# Design review: a nanobody against a collagen VII fibronectin type-III domain

The target is a fibronectin type-III domain of the human collagen alpha-1(VII) chain.

Target sequence: PVTDLQATELPGQRVRVSWSPVPGATQYRIIVRSTQGVERTLVLPGSQTAFDLDDVQAGLSYTVRVSARVGPREGSASVLTVRREPET

Starting nanobody, numbered sequentially along the chain: QVKLQESGGGLVQPGESLTLSCAVSVRISPNMNLGWYRQAPGKQREMVASIGYRRIIAYLDSVKGRFTVSRDNTKNTVKLQMNSLKPEDTAIYYCNARLLLTYGVTQYWGQGTQVTVSS

Co-folded model of the target and the binder:
Amino acid sequence: PVTDLQATELPGQRVRVSWSPVPGATQYRIIVRSTQGVERTLVLPGSQTAFDLDDVQAGLSYTVRVSARVGPREGSASVLTVRREPET
Amino acid sequence: QVKLQESGGGLVQPGESLTLSCAVSVRISPNMNLGWYRQAPGKQREMVASIGYRRIIAYLDSVKGRFTVSRDNTKNTVKLQMNSLKPEDTAIYYCNARLLLTYGVTQYWGQGTQVTVSS
Repeated sequence: PVTDLQATELPGQRVRVSWSPVPGATQYRIIVRSTQGVERTLVLPGSQTAFDLDDVQAGLSYTVRVSARVGPREGSASVLTVRREPET
Repeated sequence: QVKLQESGGGLVQPGESLTLSCAVSVRISPNMNLGWYRQAPGKQREMVASIGYRRIIAYLDSVKGRFTVSRDNTKNTVKLQMNSLKPEDTAIYYCNARLLLTYGVTQYWGQGTQVTVSS
């Protein structure tokens, strides 16, 4: 699985999700699912170890799953959850 | 330079709770992401929780629902409430600050505090 999976808040209610490079990775597969059930799949080249999650909606949680493909093999996913909480 | 000082670690039984606290030496600013990482023996460091200035919060999936990160800008502190602790949560926990700058991200780390959950 990928390591050092982390999220960084960016201006504009965006989140950068990043991880450490997996040796020999040819692709990274990203699945983002919101608590409303909307799911998006991204495939990144093995040279990219980050992406930005745009349009993070208030009150929703997003599960982000990241797996690496090394040749014909795909590793197990590493998972984090992102949410935007209302201001207090 | 940002200095980070953790407190609150200790030895507990499974199912018990601990609160970690982190004092931040500078005023918490809009470009600052704060959070907690952990590293268990023989494992790579992993992000456990993070909180942005505008309250975008992220959790490692395995701690979601058990851990809560919070921040007090008046006291310049970040806390991690850890409930329902399990032996697999045993690790050194580090406070982390990530400052977004024009040319990249600068990180600062605390010294770490040991959390041990007996098996």

Every structure and every change in binding described here is a prediction, with no measurement behind it.

## 1. R54P and R98Q

The first mutant pairs R54P in CDR2 with R98Q in CDR3, and computed binding falls sharply. In the starting binder, the R54 backbone hydrogen-bonds to target E9, while R98 bonds to target T8 and the A7 backbone. The mutant has no reliable placement. Proline lacks an amide hydrogen and may disrupt the E9 bond, but either swap could be responsible.

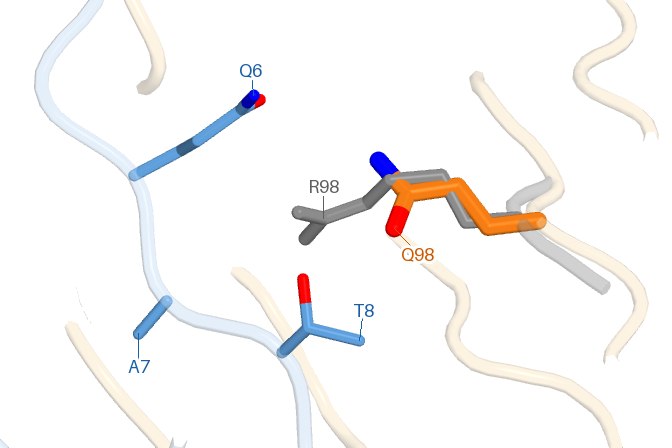
R98Q beside target Q6, A7 and T8, overlaid on the earlier pose, with the old side chain gray, the new one orange and target residues blue. Only one of the repeated predictions is pictured each time, with dashes for its possible hydrogen bonds; the discussion ignores those that don't recur across predictions.

## 2. S29T

Swapping S29T in CDR1 leaves computed binding about level. Neither serine nor threonine keeps a steady hold on the target, which probably explains why an added methyl group matters so little. The starting sequence remains the working design.

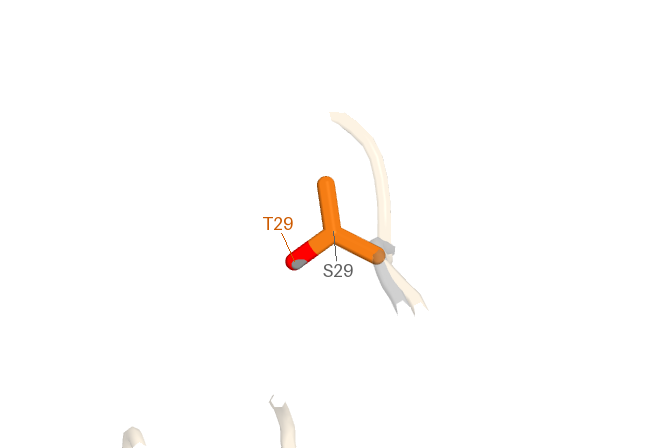
S29T, with no target residue near enough to draw.

## 3. N33Y and A58H

N33Y in CDR1 and A58H in CDR2 together give a large predicted loss. Binder N33 lies against target T8 and E9 and bonds to the E9 backbone, while binder A58 just grazes target A7, T81 and V82. The mutant cannot be placed with confidence, perhaps because one or both sites lack room for a ring.

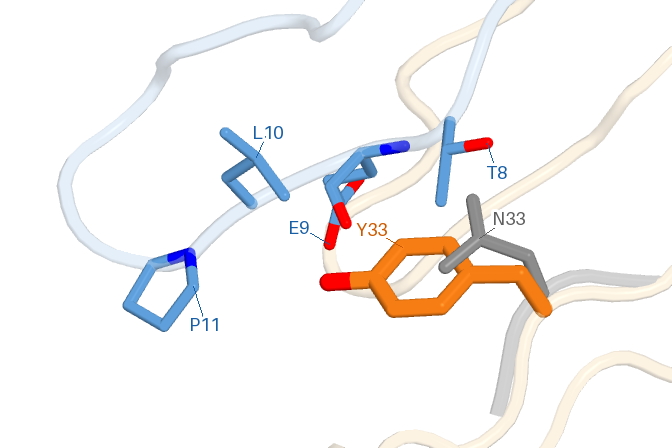
N33Y, overlaid on the earlier pose, near target T8, E9, L10 and P11.

## 4. I56D

With I56D alone in CDR2, computed binding goes down steeply. The isoleucine nestles among target E9, Q13, V15 and R84, and its backbone bonds to E9. No dependable complex emerges with aspartate. The likely cause is that a negative charge replaces hydrophobic packing right beside a target glutamate.

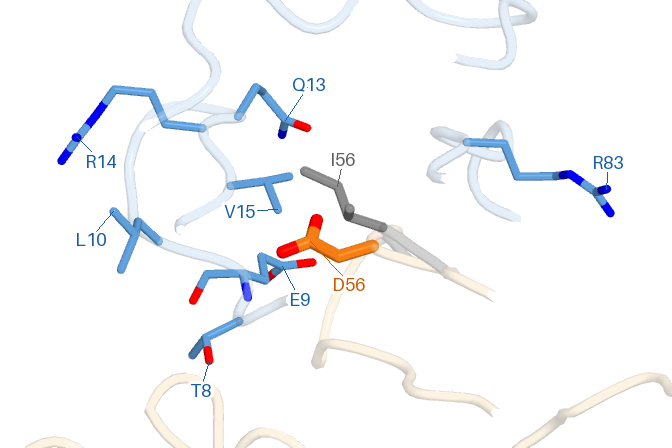
I56D, overlaid on the earlier pose, with target residues including E9, Q13 and V15.

## 5. Y59E

The CDR2 swap Y59E makes no real difference to computed binding. Glutamate keeps the main-chain bond to target T81, packs against that residue and adds a salt bridge to target R83. Elsewhere, binder Q44 loses its bond to target T3, and the binder R55 backbone releases target E9 and E85. These changes may cancel out, and the working design keeps Y59.

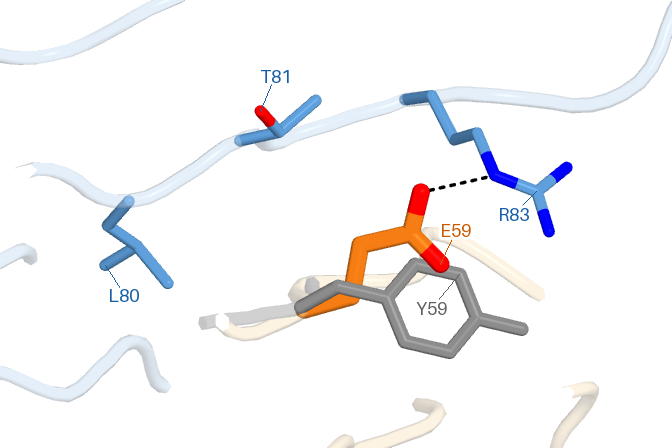
Y59E beside target L80, T81 and R83.

## 6. S50G and A58L

A large predicted loss follows S50G and A58L, both in CDR2. Binder S50 hydrogen-bonds to the backbone of target A7, and glycine has no hydroxyl to offer. Leucine adds bulk where binder A58 only brushes the target. Either could hurt, but the mutant's placement is too uncertain to tell.

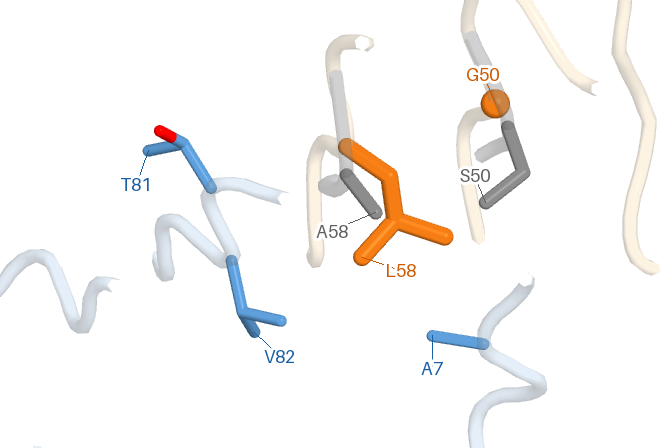
A58L and S50G near target A7, T81 and V82.

## 7. Y53H and R98L

Combining Y53H in CDR2 with R98L in CDR3 takes computed binding down. Binder position 53 keeps its backbone bond to target E9. Binder L98 still rests on target T8 but cannot make arginine's hydrogen bonds to T8 and the A7 backbone. Those missing bonds are a plausible cause, although this mutant does not separate the swaps.

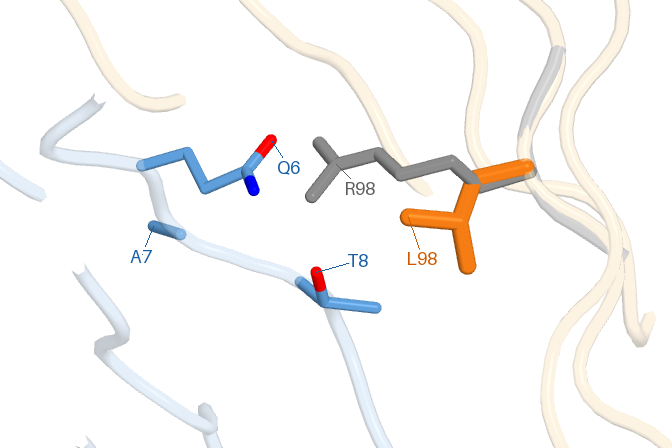
R98L facing target Q6, A7 and T8.

## 8. R55G and R98Q

This mutant carries R55G in CDR2 and R98Q in CDR3, for a predicted loss. Binder G55 keeps the main-chain bond with target E85, but the salt bridge to E85 and the backbone bond to target E9 disappear. Binder Q98 bonds to target Q6 and T8, giving up the A7 bond and the T8 packing. New contacts from binder I56 to target V56 and binder A58 to target V82 apparently do not compensate.

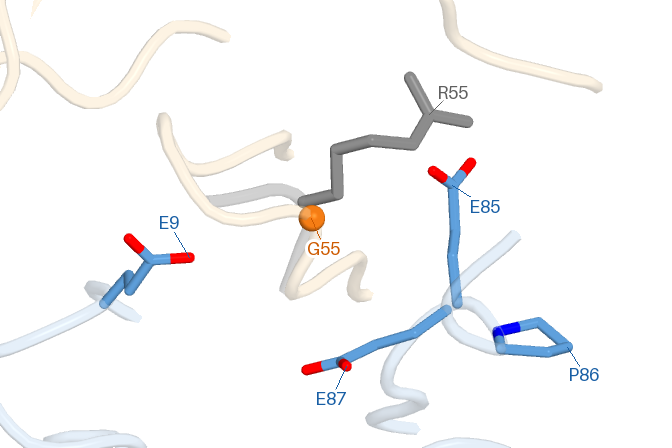
R55G with target E9, E85, P86 and E87.

## 9. I57M

The single CDR2 swap I57M brings a predicted gain. Like isoleucine, methionine pairs its backbone with target R83 and lies against target E85, but it also packs along R83. Its longer, flexible side chain may better reach the nonpolar stems of both charged residues. Binder I56 picks up target V56, while binder R55 loses its main-chain bond and salt bridge to target E85. I57M enters the working design.

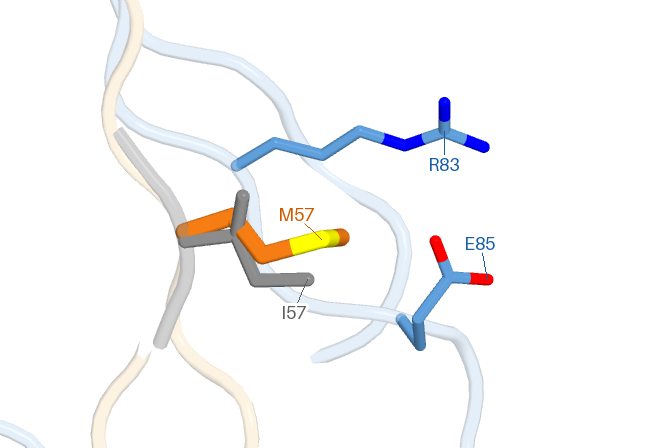
I57M alongside target R83 and E85.

## 10. N33F and Y53N

With N33F in CDR1 and Y53N in CDR2, computed binding drops far below that of the new working design. Both original residues hydrogen-bond to target E9, and the mutant finds no convincing pose. Binder Y53 uses its backbone, which asparagine could also supply, so suspicion leans toward the bulky, nonpolar F33 without being confirmed.

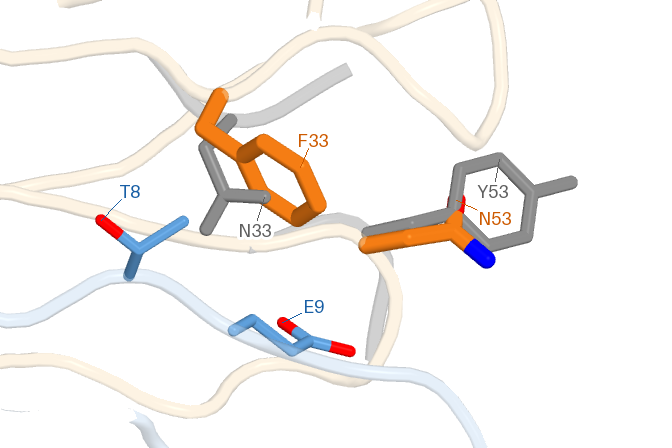
N33F and Y53N near target T8 and E9.

## 11. R98Q

On its own, R98Q lowers computed binding. In the working design, binder R98 bonds to target Q6 and T8 and leans against Q6. Glutamine keeps both hydrogen-bond partners but loses the packing. Arginine's reach or charge therefore seems to add something beyond those bonds, and this swap may account for part of the losses in mutants 1 and 8.

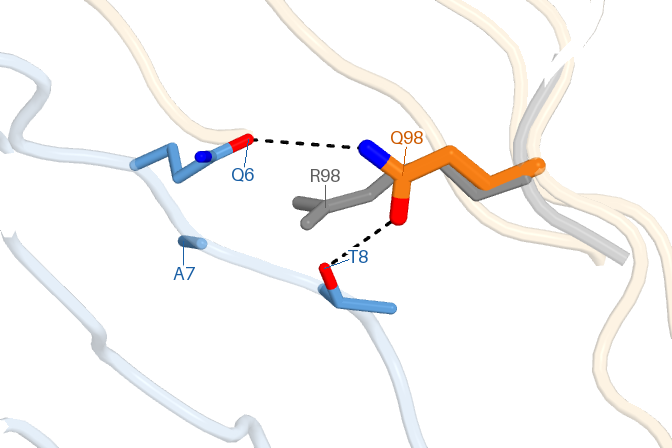
R98Q next to target Q6, A7 and T8.

## 12. R55N and A58Y

The CDR2 pair R55N and A58Y produces a heavy predicted loss. Both original residues only skim the target in the working design, so lost contacts do not explain why the mutant has no trustworthy pose. Every mutant so far that enlarges binder A58 has fared badly, always alongside another swap, which suggests a tight space there.

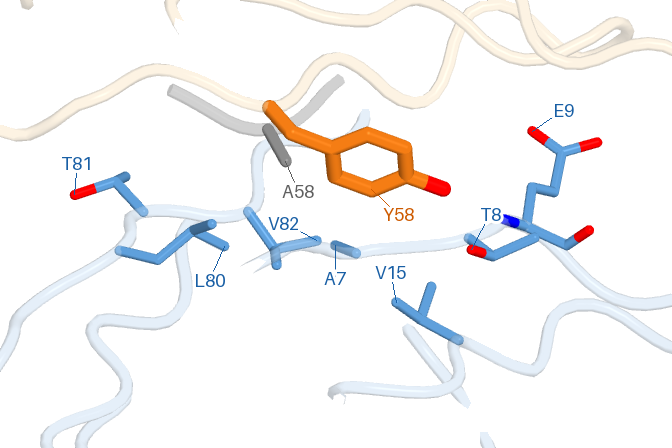
A58Y among target residues including A7, T81 and V82.

## 13. S29T and R54G

With S29T in CDR1 and R54G in CDR2, computed binding goes up. Binder T29 makes no steady contact and was neutral in mutant 2, so glycine is the likelier source. Binder G54 keeps the backbone bond to target E9 while giving up arginine's salt bridge, and binder Y53 also loses its E9 bond. However, binder R55 regains its main-chain bond to target E85 and packs against it. Glycine may let the loop turn more comfortably. Both swaps join I57M in the working design.

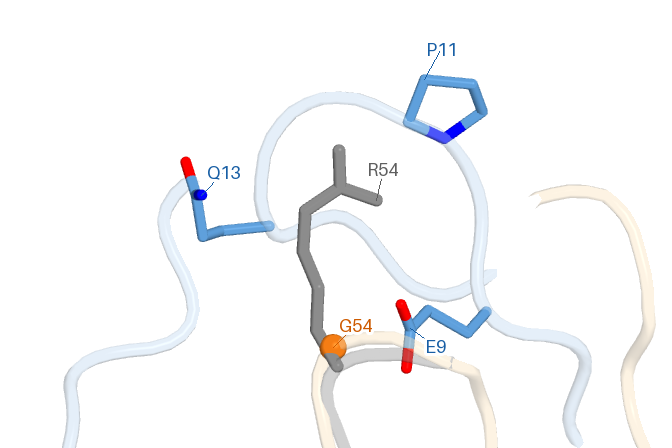
R54G near target E9, P11 and Q13.

## 14. S50Q and I56S

S50Q and I56S, both in CDR2, send computed binding sharply down. Binder Q50 loses serine's bond to the target A7 backbone. Binder S56 gains a hydrogen bond to target E9 but no longer packs against target Q13, V15, V56 or R84, and binder M57 loses its packing on target R83. An extra polar bond seems a poor substitute for filling this site, though both swaps may contribute.

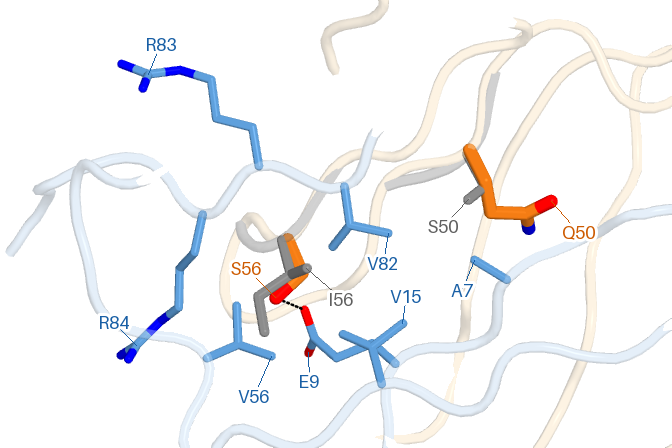
I56S and S50Q with target residues including A7, E9, V15, V56 and R84.

## 15. S50M and I56M

Placing methionine at the same positions, S50M and I56M, gives a predicted loss. Binder M56 retains all of isoleucine's partners. Binder M50 trades the hydrogen bond for packing against target A7 and T8, and binder R98 also loses its bond to the A7 backbone. Leaving that backbone without either partner may be the cost, but a poorer fit of M56 cannot be excluded.

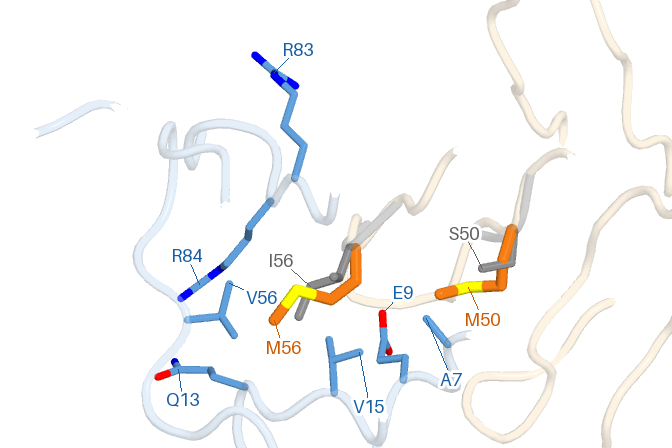
I56M and S50M with target residues including A7, E9, Q13, V15 and R84.

## 16. G52N and R98H

For G52N in CDR2 with R98H in CDR3, the predicted loss is large. Binder G52 sits at the edge of contact with target E9, and binder R98 bonds to target Q6, T8 and the A7 backbone. Asparagine may crowd the loop and histidine may fall short of the strand, but no reliable pose is available to check either idea.

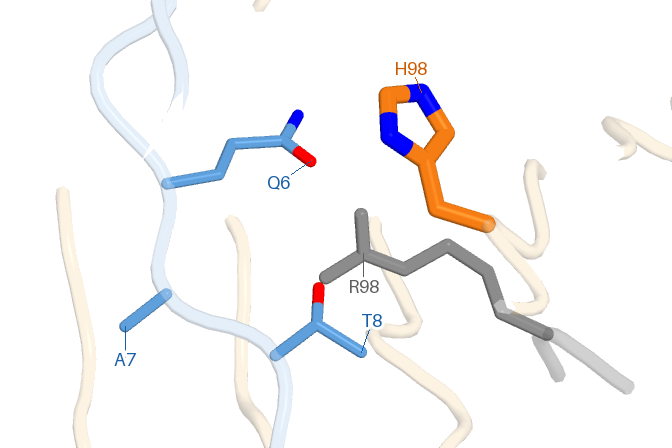
R98H opposite target Q6, A7 and T8.

## 17. G54E and I56L

After the CDR2 swaps G54E and I56L, computed binding falls a long way. Both positions keep their backbone bonds to target E9, and binder Y53 and R55 add their own. Yet binder E54 now presses against E9, bringing like charges together. Binder L56 keeps target E9 and V15 and gains V82, but loses Q13, V56 and R84, while binder M57 stops packing on target R83. Repulsion, altered branching or both could explain the result.

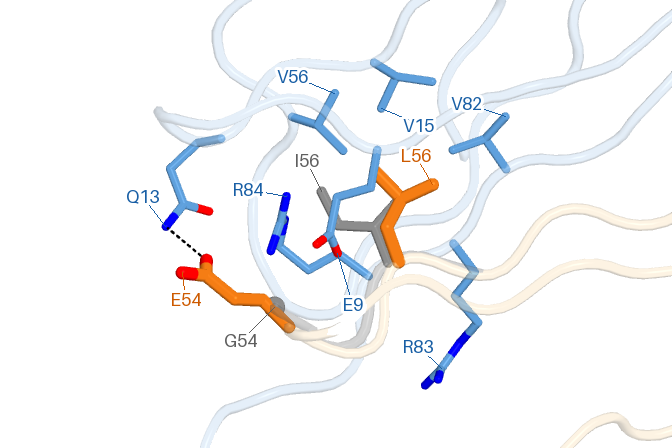
I56L and G54E with target residues including E9, Q13, V15, V82 and R84.

## 18. N33G and R55Y

N33G in CDR1 with R55Y in CDR2 results in a steep predicted loss. Glycine removes the binder side chain that meets target T8 and E9, and tyrosine cannot reproduce the salt bridge from binder R55 to target E85. The mutant's position on the target is unresolved, as is each swap's share of the loss.

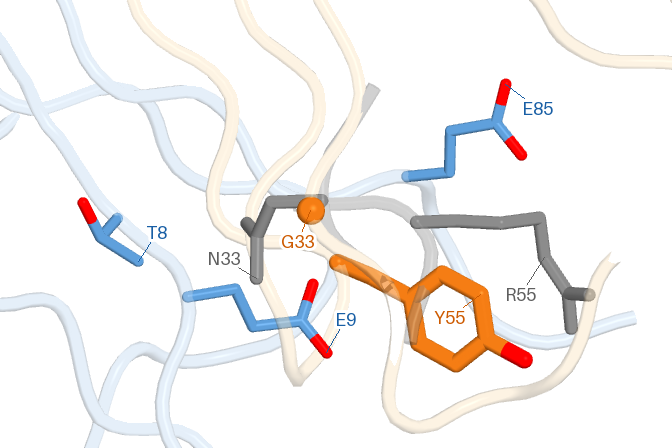
R55Y and N33G, overlaid on the earlier pose, near target T8, E9 and E85.

## The final design

Mutant 13 is the best design overall, carrying S29T, R54G and I57M. It shows a large predicted gain over the start, and its interface is modelled with confidence.

Final sequence: QVKLQESGGGLVQPGESLTLSCAVSVRITPNMNLGWYRQAPGKQREMVASIGYGRIMAYLDSVKGRFTVSRDNTKNTVKLQMNSLKPEDTAIYYCNARLLLTYGVTQYWGQGTQVTVSS

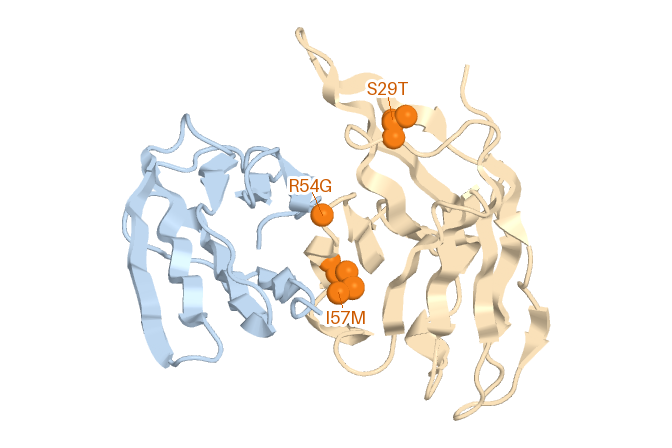
The final complex, with the target pale blue, the binder pale orange and the side chains changed from the start as orange spheres.

## What this target wants from a binder

The predictions favor a binder that engages two stretches of the target. Along one, binder R55, M57, Y59 and D61 pair their backbones with target E85, R83, T81 and V79, respectively. Methionine is preferred to isoleucine at binder position 57, and glutamate is tolerated at 59. Arginine at 55 offers a salt bridge to target E85.

Along the other stretch, target Q6 to E9, the predictions favor polar partners: asparagine at binder position 33, a small hydroxyl at 50 and a long arginine at 98. Only the last is supported by a single swap. Binder framework residues Y37, Q44, M47 and K64, and L100 in CDR3, also make contacts but remain untested.

Between the stretches, binder position 56 does best with hydrophobic isoleucine, reaching target V15, V56 and their neighbors, and glycine suits the loop at binder position 54. The clearest thing to avoid in the binder is aspartate at 56. On the weaker evidence of paired swaps, the predictions also disfavor rings or glycine at 33, bulk at 50, 52 or 58, proline or glutamate at 54, and serine or leucine at 56.